# An antibody Fv against a bacteriocin immunity protein

This site on a bacteriocin immunity protein from *Lactiplantibacillus fabifermentans* poses a mixed chemical problem. Its helices expose greasy side chains that need covering, while the neighboring loops offer charges and backbone groups that need polar partners. All structures and effects on binding below were computed, and none was tested experimentally.

Target: MRSEAKGIVRALYDDLSQAPVAGTADIMEVLGKVMQRLNDPDQSEVKIINRLAGYIAFTVFTNKIRFTKTQNLLVSQLMSAADNGLYQGNYGDKSWF

Starting design: VH: EVQLVESGGGLVQPGGSLRLSCAASGFDIDDYMIHWVRKAPGKGLEWVARILPQVGFARYADSVKGRFTISADTSKNTAYLQMNSLRAEDTAVYYCSRETSEPLAGFDYWGQGTLVTVSS VL: DIQMTQSPSSLSASVGDRVTITCRASQDISKYLAWYQEKPGKAPKLLIYSATSLQSGVPSRFSGSRSGTDFTLTISSLQPEDFATYYCQQDGDFLVTFGQGTKVEIK

A model of the two together, with the target as the first chain:
Amino acid sequence: MRSEAKGIVRALYDDLSQAPVAGTADIMEVLGKVMQRLNDPDQSEVKIINRLAGYIAFTVFTNKIRFTKTQNLLVSQLMSAADNGLYQGNYGDKSWF
Amino acid sequence: EVQLVESGGGLVQPGGSLRLSCAASGFDIDDYMIHWVRKAPGKGLEWVARILPQVGFARYADSVKGRFTISADTSKNTAYLQMNSLRAEDTAVYYCSRETSEPLAGFDYWGQGTLVTVSS
Amino acid sequence: DIQMTQSPSSLSASVGDRVTITCRASQDISKYLAWYQEKPGKAPKLLIYSATSLQSGVPSRFSGSRSGTDFTLTISSLQPEDFATYYCQQDGDFLVTFGQGTKVEIK
């Protein structure tokens, strides 16, 4: 059974592939890695999505990214799905994924 | 040129609610992390909440989680703090502030603060 | 969850003294530490960002340093306008915390 968060990650990845936005290359790479991690039943979805939310926020701010309206809606849905009590550490470190 | 102006403070009974506003000028709040920080009488600074308005990324201090909601209306260039289930320990001057253009580096502009008093 | 232990809680000093204030983080926060000055009735003023960088308009007598999880604010020659309360602030995990503050008083 696929979670709502996994579907949102896939939709965001696909939308960014079709409508590229400047400064999002690292986000695309991380989204791809997150999709793979979410296929592993031993991986904590809550931890992964919380880390992803922080990574996206850091990268949007750092790279001055301006998503399309559709992309912003998808990102906002991810932010709503994140549990803000569990994030740890290295905001911009894509190697965690 | 960069200004943040808080409003909406006042006297409220325990269990009550208030909504604070932070009107920004001289920059687009969509491009910055916006924070609320409070200072209670005789106490130090306490961070309350943050938001990145473009994407709705928000985080809260444990002391306010579940009771306070940070939000923004980018068309009005204004951030908000909805405070529910207020307690005496929420009595403080509330500042809104802007994070520097370098992420996580600190808060470079602050408003003058708005006083919230929670008392019977 | 990240605690900032700031010391001392207060100190007395004379104009011209070298003043050192320290903060220790309970875990690694990288360079994401700032120092603020607070005076009665005024909003805090950013002095140092990213542990060591001097904010625009702040006098060069202020400096910040980092060694691991230990951070230091130094005022090389204290001036009359520097009598204030100083705070460190970390943002290593999006859950910002401040040190408890250091009140610098005239001796």

Numbering is sequential along each chain. Binder residues are marked heavy or light; unmarked residues belong to the target.

## The aromatic contacts

Step 1 was heavy F57->L + light F94->Q. Heavy F57 lay against A53, A57 and M79, and light F94 against G54, F58, Y87 and Y91. Predicted binding was far worse than that of the starting design. No reliable pose emerged, perhaps because two rings covering nonpolar surface were removed together.

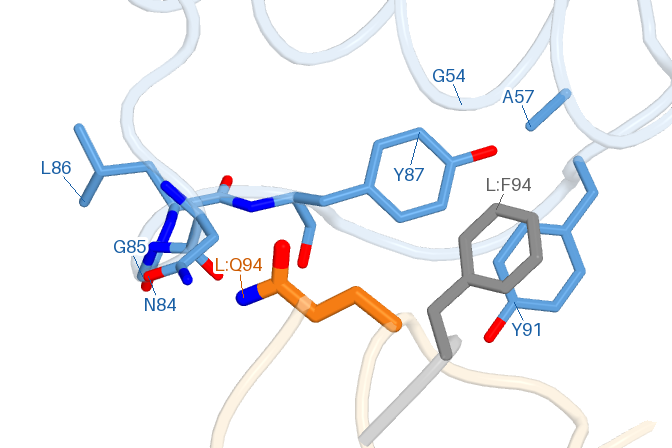
Light F94->Q overlaid on the earlier pose near G54, Y87 and Y91, with the old side chain gray, the new one orange and target residues blue. Here and below, any dashes link polar atoms that lie close in one sampled model; a bond that most other predictions lack is treated as absent in the text.

Step 2 paired heavy F57->L + light D93->K, the aspartate having hydrogen-bonded through its backbone to Y91. The pair seemed to diminish predicted affinity sharply. The pose was again uncertain, making the shared leucine a suspect.

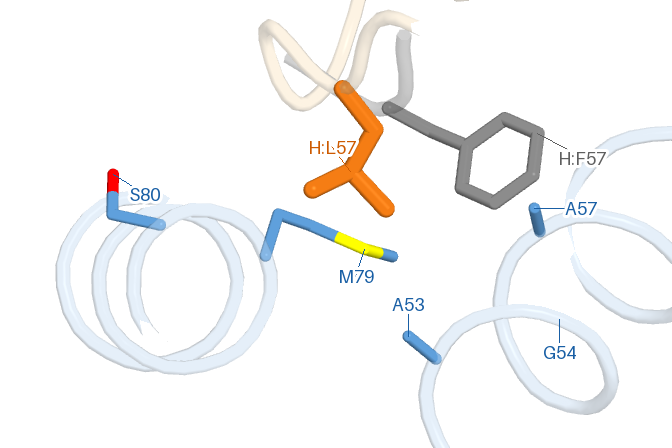
Heavy F57->L overlaid on the earlier pose near A53, A57 and M79.

## Around F61 and the rim

Step 3, heavy Y32->T + light G92->I, changed residues that only grazed the target, the first at F61 and the second at G89 and Y91. The variant was modeled as neither stronger nor weaker and was not kept. Both contacts stayed marginal, suggesting little depended on them, although two hydrogen bonds elsewhere disappeared.

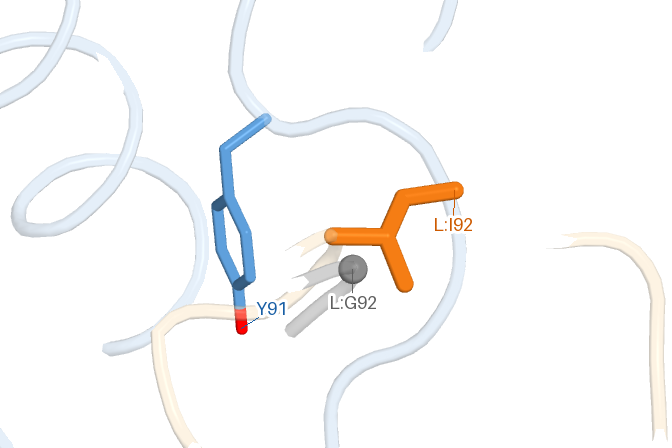
Light G92->I beside Y91.

Step 4 made heavy L52->R + light D91->N. The leucine rested on A57 and V60; the aspartate had no consistent contact. Predicted affinity was severely compromised. No dependable pose was found, plausibly because arginine brought charge onto a hydrophobic patch.

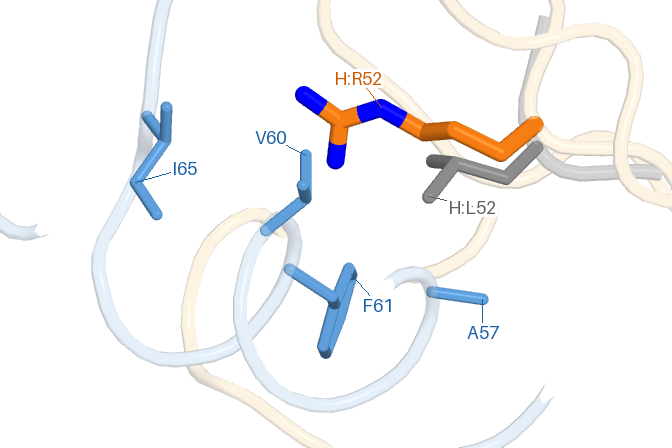
Heavy L52->R near A57, V60 and F61.

In step 5, heavy E99->R + light Y32->N replaced a glutamate lying against F61 and a tyrosine brushing F58. The binder was expected to grip more loosely than the best design so far. The arginine hardly reached F61, the asparagine made no lasting contact, and heavy D28 lost its salt bridge to R66, any of which may have contributed.

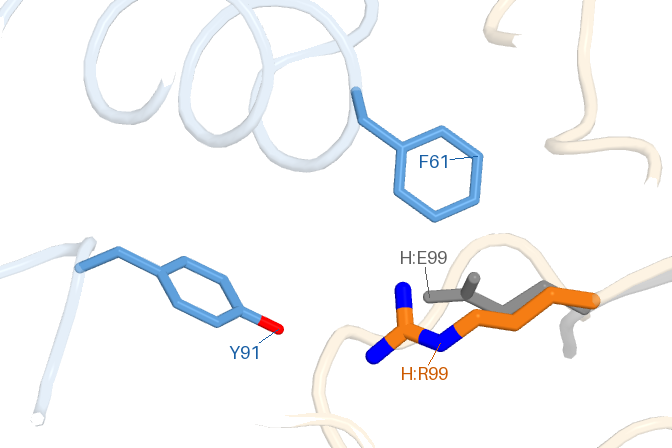
Heavy E99->R near F61 and Y91.

## The R66 edge and the heavy-chain loops

Step 6 was heavy D28->V + heavy V55->Y. The aspartate paired with R66, while the valine nestled among F67, V75 and M79. Computed binding was much worse than that of the best design so far. Without a trustworthy pose, a lost salt bridge and an oversized ring were both plausible causes.

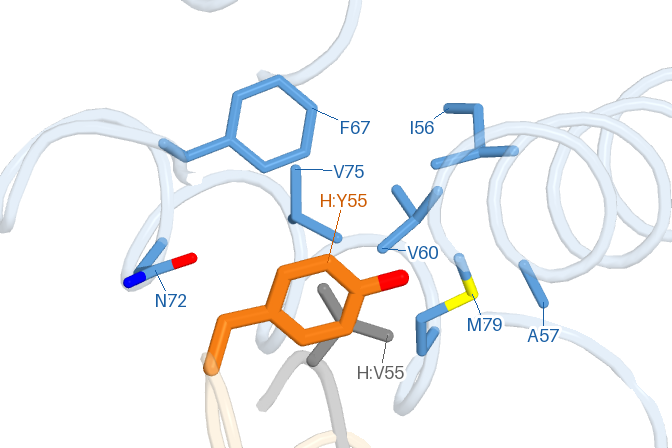
Heavy V55->Y among V60, F67, V75 and M79.

Step 7, heavy D30->G + heavy F57->N, removed another salt-bridge partner of R66 and the ring covering A57 and M79. This appeared to cut predicted affinity steeply. The pose was unresolved, but a small polar amide would probably cover methionine poorly.

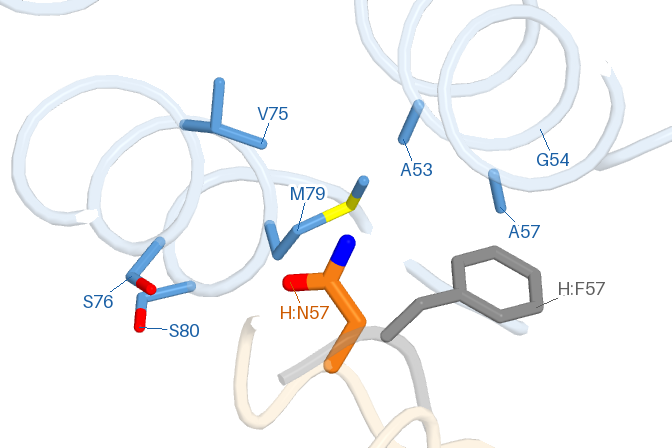
Heavy F57->N overlaid on the earlier pose near A53, A57 and M79.

Step 8 tried heavy V55->I + heavy G56->N, changing the valine beside F67 and a glycine skimming M79. The variant was predicted to be the stronger binder and became the best design so far. Isoleucine kept the valine's contacts, including a backbone hydrogen bond to S76, and added A57 and V60. Its extra carbon probably filled the pocket better, though the asparagine, which brushed S76 and M79, could also have helped.

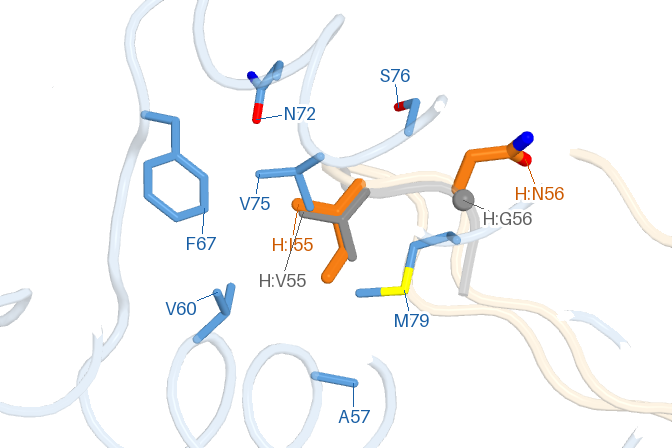
Heavy V55->I + heavy G56->N near A57, V60, F67, S76 and M79.

Step 9 made heavy A58->T + heavy P103->R. The alanine had no regular contact, while the proline pressed on F58, F61 and T62. Predicted affinity improved, and both mutations were carried forward. Threonine only grazed N84, and arginine found no stable partner. However, heavy S101 now lay against F61 and T62 and hydrogen-bonded to the F61 backbone, so removing proline may have let the loop resettle.

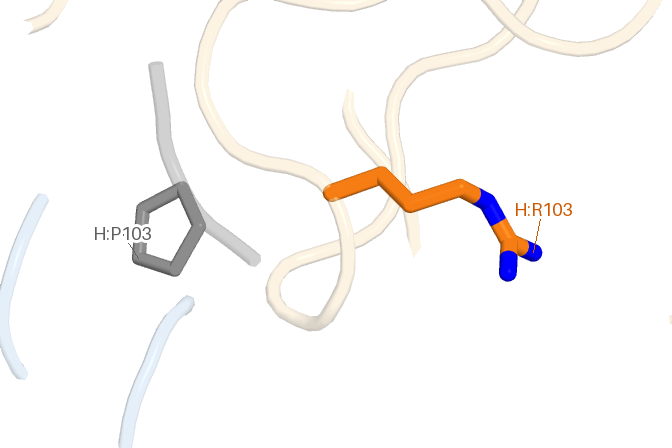
Heavy P103->R with the old binder overlaid on the new pose and no target residue close enough to draw.

## The hydrophobic helical face

Step 10, heavy F57->V + light G92->D, altered the ring on A57 and M79 and the glycine near G89 and Y91. The binder was expected to grip far more loosely. Valine kept both contacts and aspartate grazed G89, but heavy D28 lost R66 and heavy Q54 lost its hydrogen bond to the F67 backbone. The smaller side chain may have shifted the binder's seating.

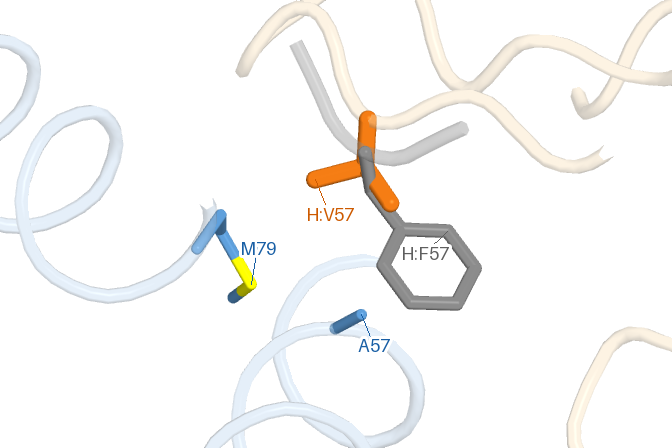
Heavy F57->V beside A57 and M79.

Step 11 combined heavy F57->I + heavy R59->T; the ring covered A57 and M79, and the arginine hydrogen-bonded to N84. Modeled binding fell far below that of the best design so far. Isoleucine retained only M79 and threonine lost N84, so both changes probably loosened the interface.

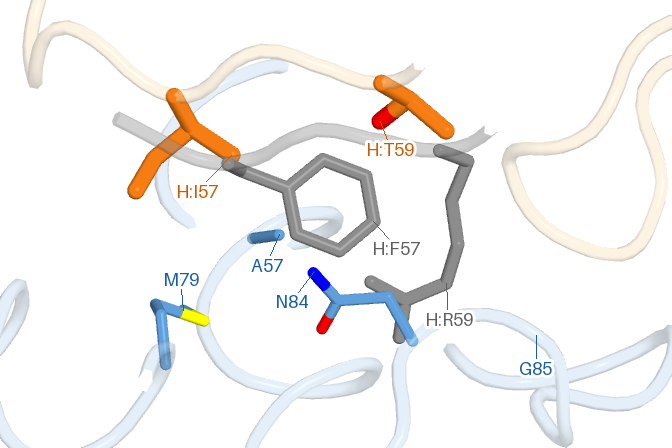
Heavy F57->I + heavy R59->T near A57, M79 and N84.

Step 12, heavy F57->L + light F94->M, exchanged the ring on A57 and M79 and the one against G54, Y87 and Y91. This seemed to reduce predicted affinity greatly. Leucine kept its neighbors, but methionine held only Y91. Hydrophobicity alone apparently could not replace the flat rings.

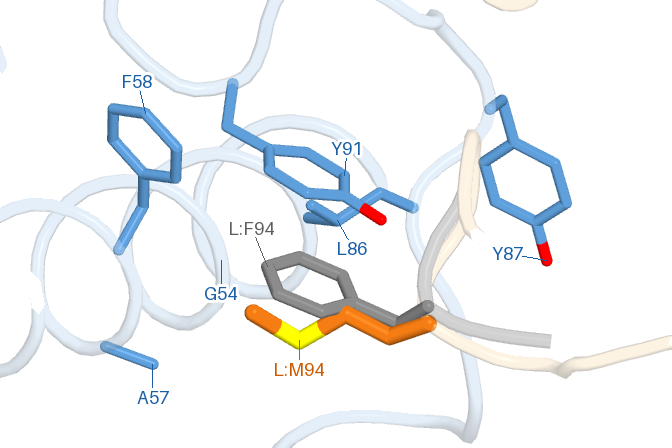
Light F94->M near G54, Y87 and Y91.

Step 13 was heavy L52->V + light Y32->V. In the best design so far, the leucine touched V60 and F61, and the tyrosine touched Y91. The variant was computed to be much the weaker binder. Neither valine made lasting contact, probably because both were too short.

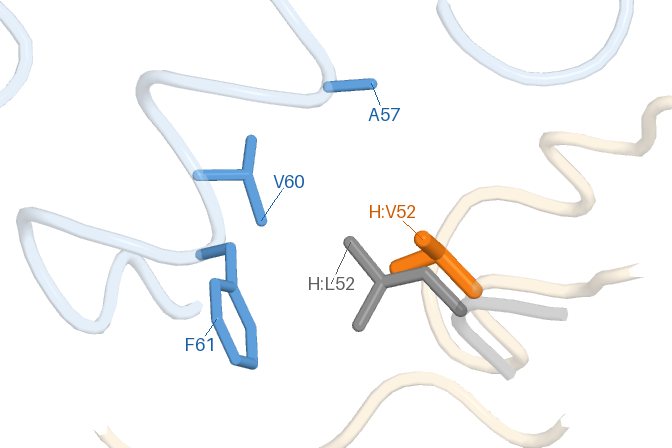
Heavy L52->V near A57, V60 and F61.

Step 14, heavy I55->L + light Y32->S, changed the isoleucine in the F67 pocket and the tyrosine on Y91. Predicted affinity was badly compromised. Leucine still occupied the pocket and even reached I56, but lost the backbone hydrogen bond to S76, while serine left Y91. Altered branching, the missing ring or both could have been responsible.

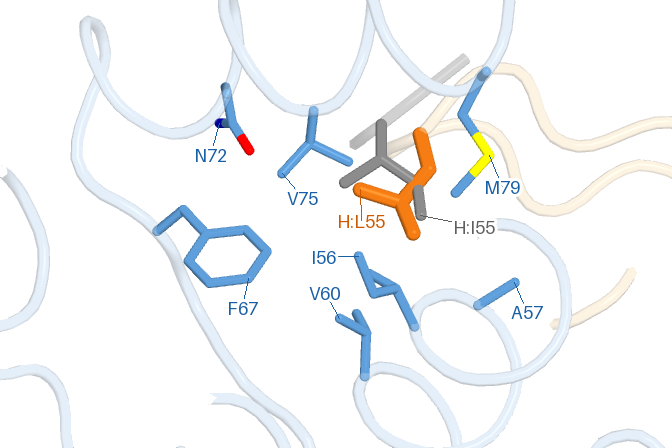
Heavy I55->L among I56, V60, F67, V75 and M79.

Step 15 made heavy L52->I + light F94->L, at the leucine on V60 and F61 and the ring on G54, Y87 and Y91. A far looser grip was predicted. Isoleucine touched only A57 and the new leucine only Y91, suggesting that shape mattered as well as greasiness.

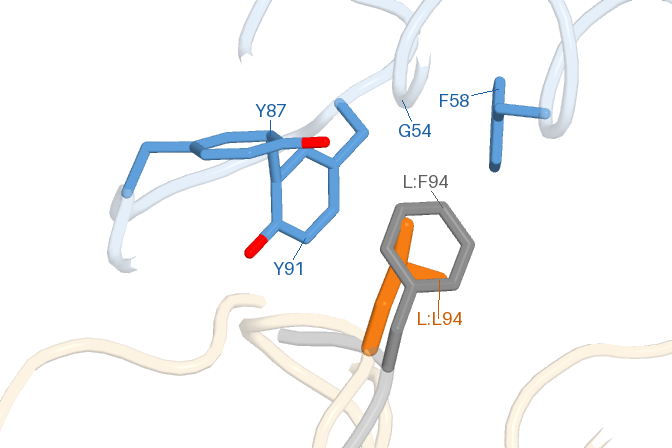
Light F94->L near G54, Y87 and Y91.

## F61 and the loop around Y91

Step 16, heavy E99->D + light Y32->N, shortened the glutamate on F61 and replaced the tyrosine on Y91. Predicted binding was worse than that of the best design so far. Aspartate still touched F61, but heavy M33 and heavy L52 no longer did, and asparagine lost Y91. Thinner cover of these two rings was a likely cause.

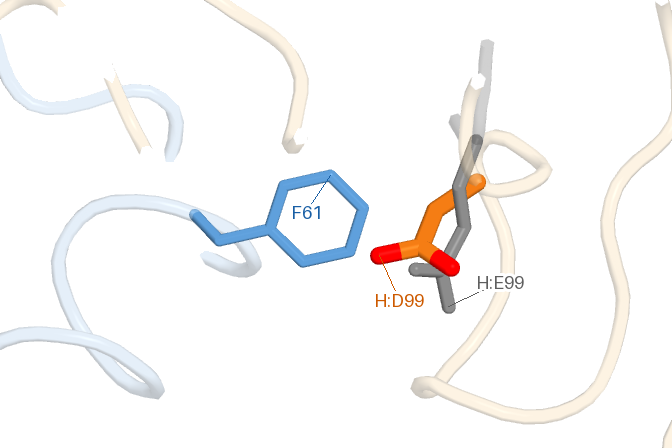
Heavy E99->D beside F61.

Step 17 was heavy R103->G + light D93->R. The outgoing arginine had no steady partner, and the aspartate made a backbone hydrogen bond to Y91. The pair seemed to enhance predicted affinity and was kept. Glycine merely brushed F61. The new arginine preserved the Y91 bond, lay along L86 and Y87, and hydrogen-bonded to the backbones of Y87 and G89. Its long chain and hydrogen-bond donors probably suited this loop, though its effect was not isolated.

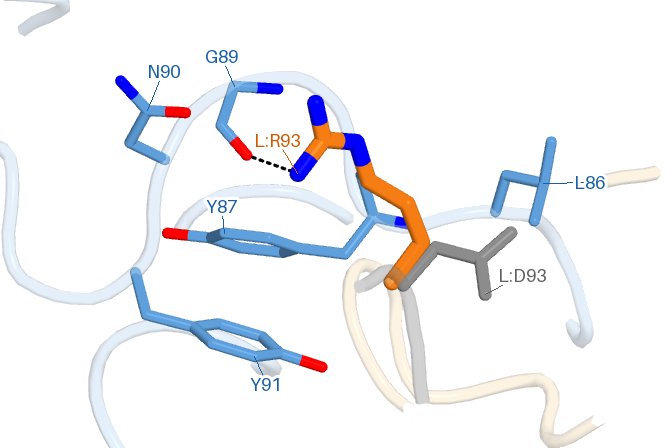
Light D93->R near L86, Y87, G89 and Y91.

Step 18, light G92->Y + light R93->N, replaced a glycine grazing Y91 and the arginine lying along L86 and Y87. The variant was modeled as a far weaker binder. Tyrosine gained G89 and N90, but asparagine only skimmed the loop, so the new packing apparently could not repay the lost hydrogen bonds.

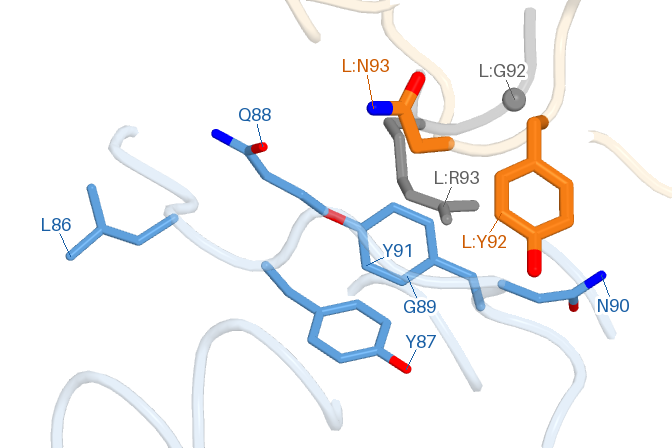
Light G92->Y + light R93->N near L86, Y87, G89, N90 and Y91.

## The whole interface

The best design overall came from step 17. It carried heavy V55->I + heavy G56->N + heavy A58->T + heavy P103->G + light D93->R and was predicted to bind far better than the start, with a confidently modeled interface.

Final design: VH: EVQLVESGGGLVQPGGSLRLSCAASGFDIDDYMIHWVRKAPGKGLEWVARILPQINFTRYADSVKGRFTISADTSKNTAYLQMNSLRAEDTAVYYCSRETSEGLAGFDYWGQGTLVTVSS VL: DIQMTQSPSSLSASVGDRVTITCRASQDISKYLAWYQEKPGKAPKLLIYSATSLQSGVPSRFSGSRSGTDFTLTISSLQPEDFATYYCQQDGRFLVTFGQGTKVEIK

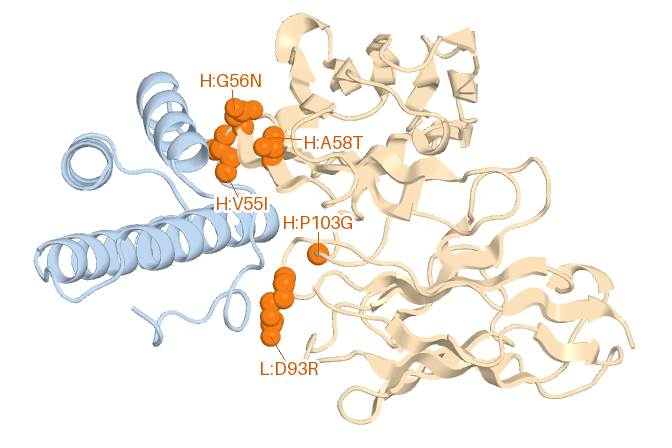
The final complex, with the target pale blue, the binder pale orange and side chains that differ from the start as orange spheres.

Because mutations came in pairs, preferences at single positions remain inferences. The predictions favor closely fitted hydrophobic side chains on the helices: heavy L52 on V60, heavy I55 in the F67 pocket, heavy F57 over A57 and M79, and light F94 against G54, F58, Y87 and Y91. They also favor heavy E99 against F61 and the light Y32 ring against Y91.

Along the loops, the favored design offers acidic heavy D28 and heavy D31 to R66, hydrogen bonds from heavy Q54 to the I65 and F67 backbones, and a long hydrogen-bond donor, light R93, to the stretch from L86 to Y91. Heavy position 103 appears not to need a side-chain contact. The predictions argue against replacing those aromatic rings, even with other hydrophobic residues, against shortening, rebranching or charging heavy L52, and against a bulky ring at heavy position 55.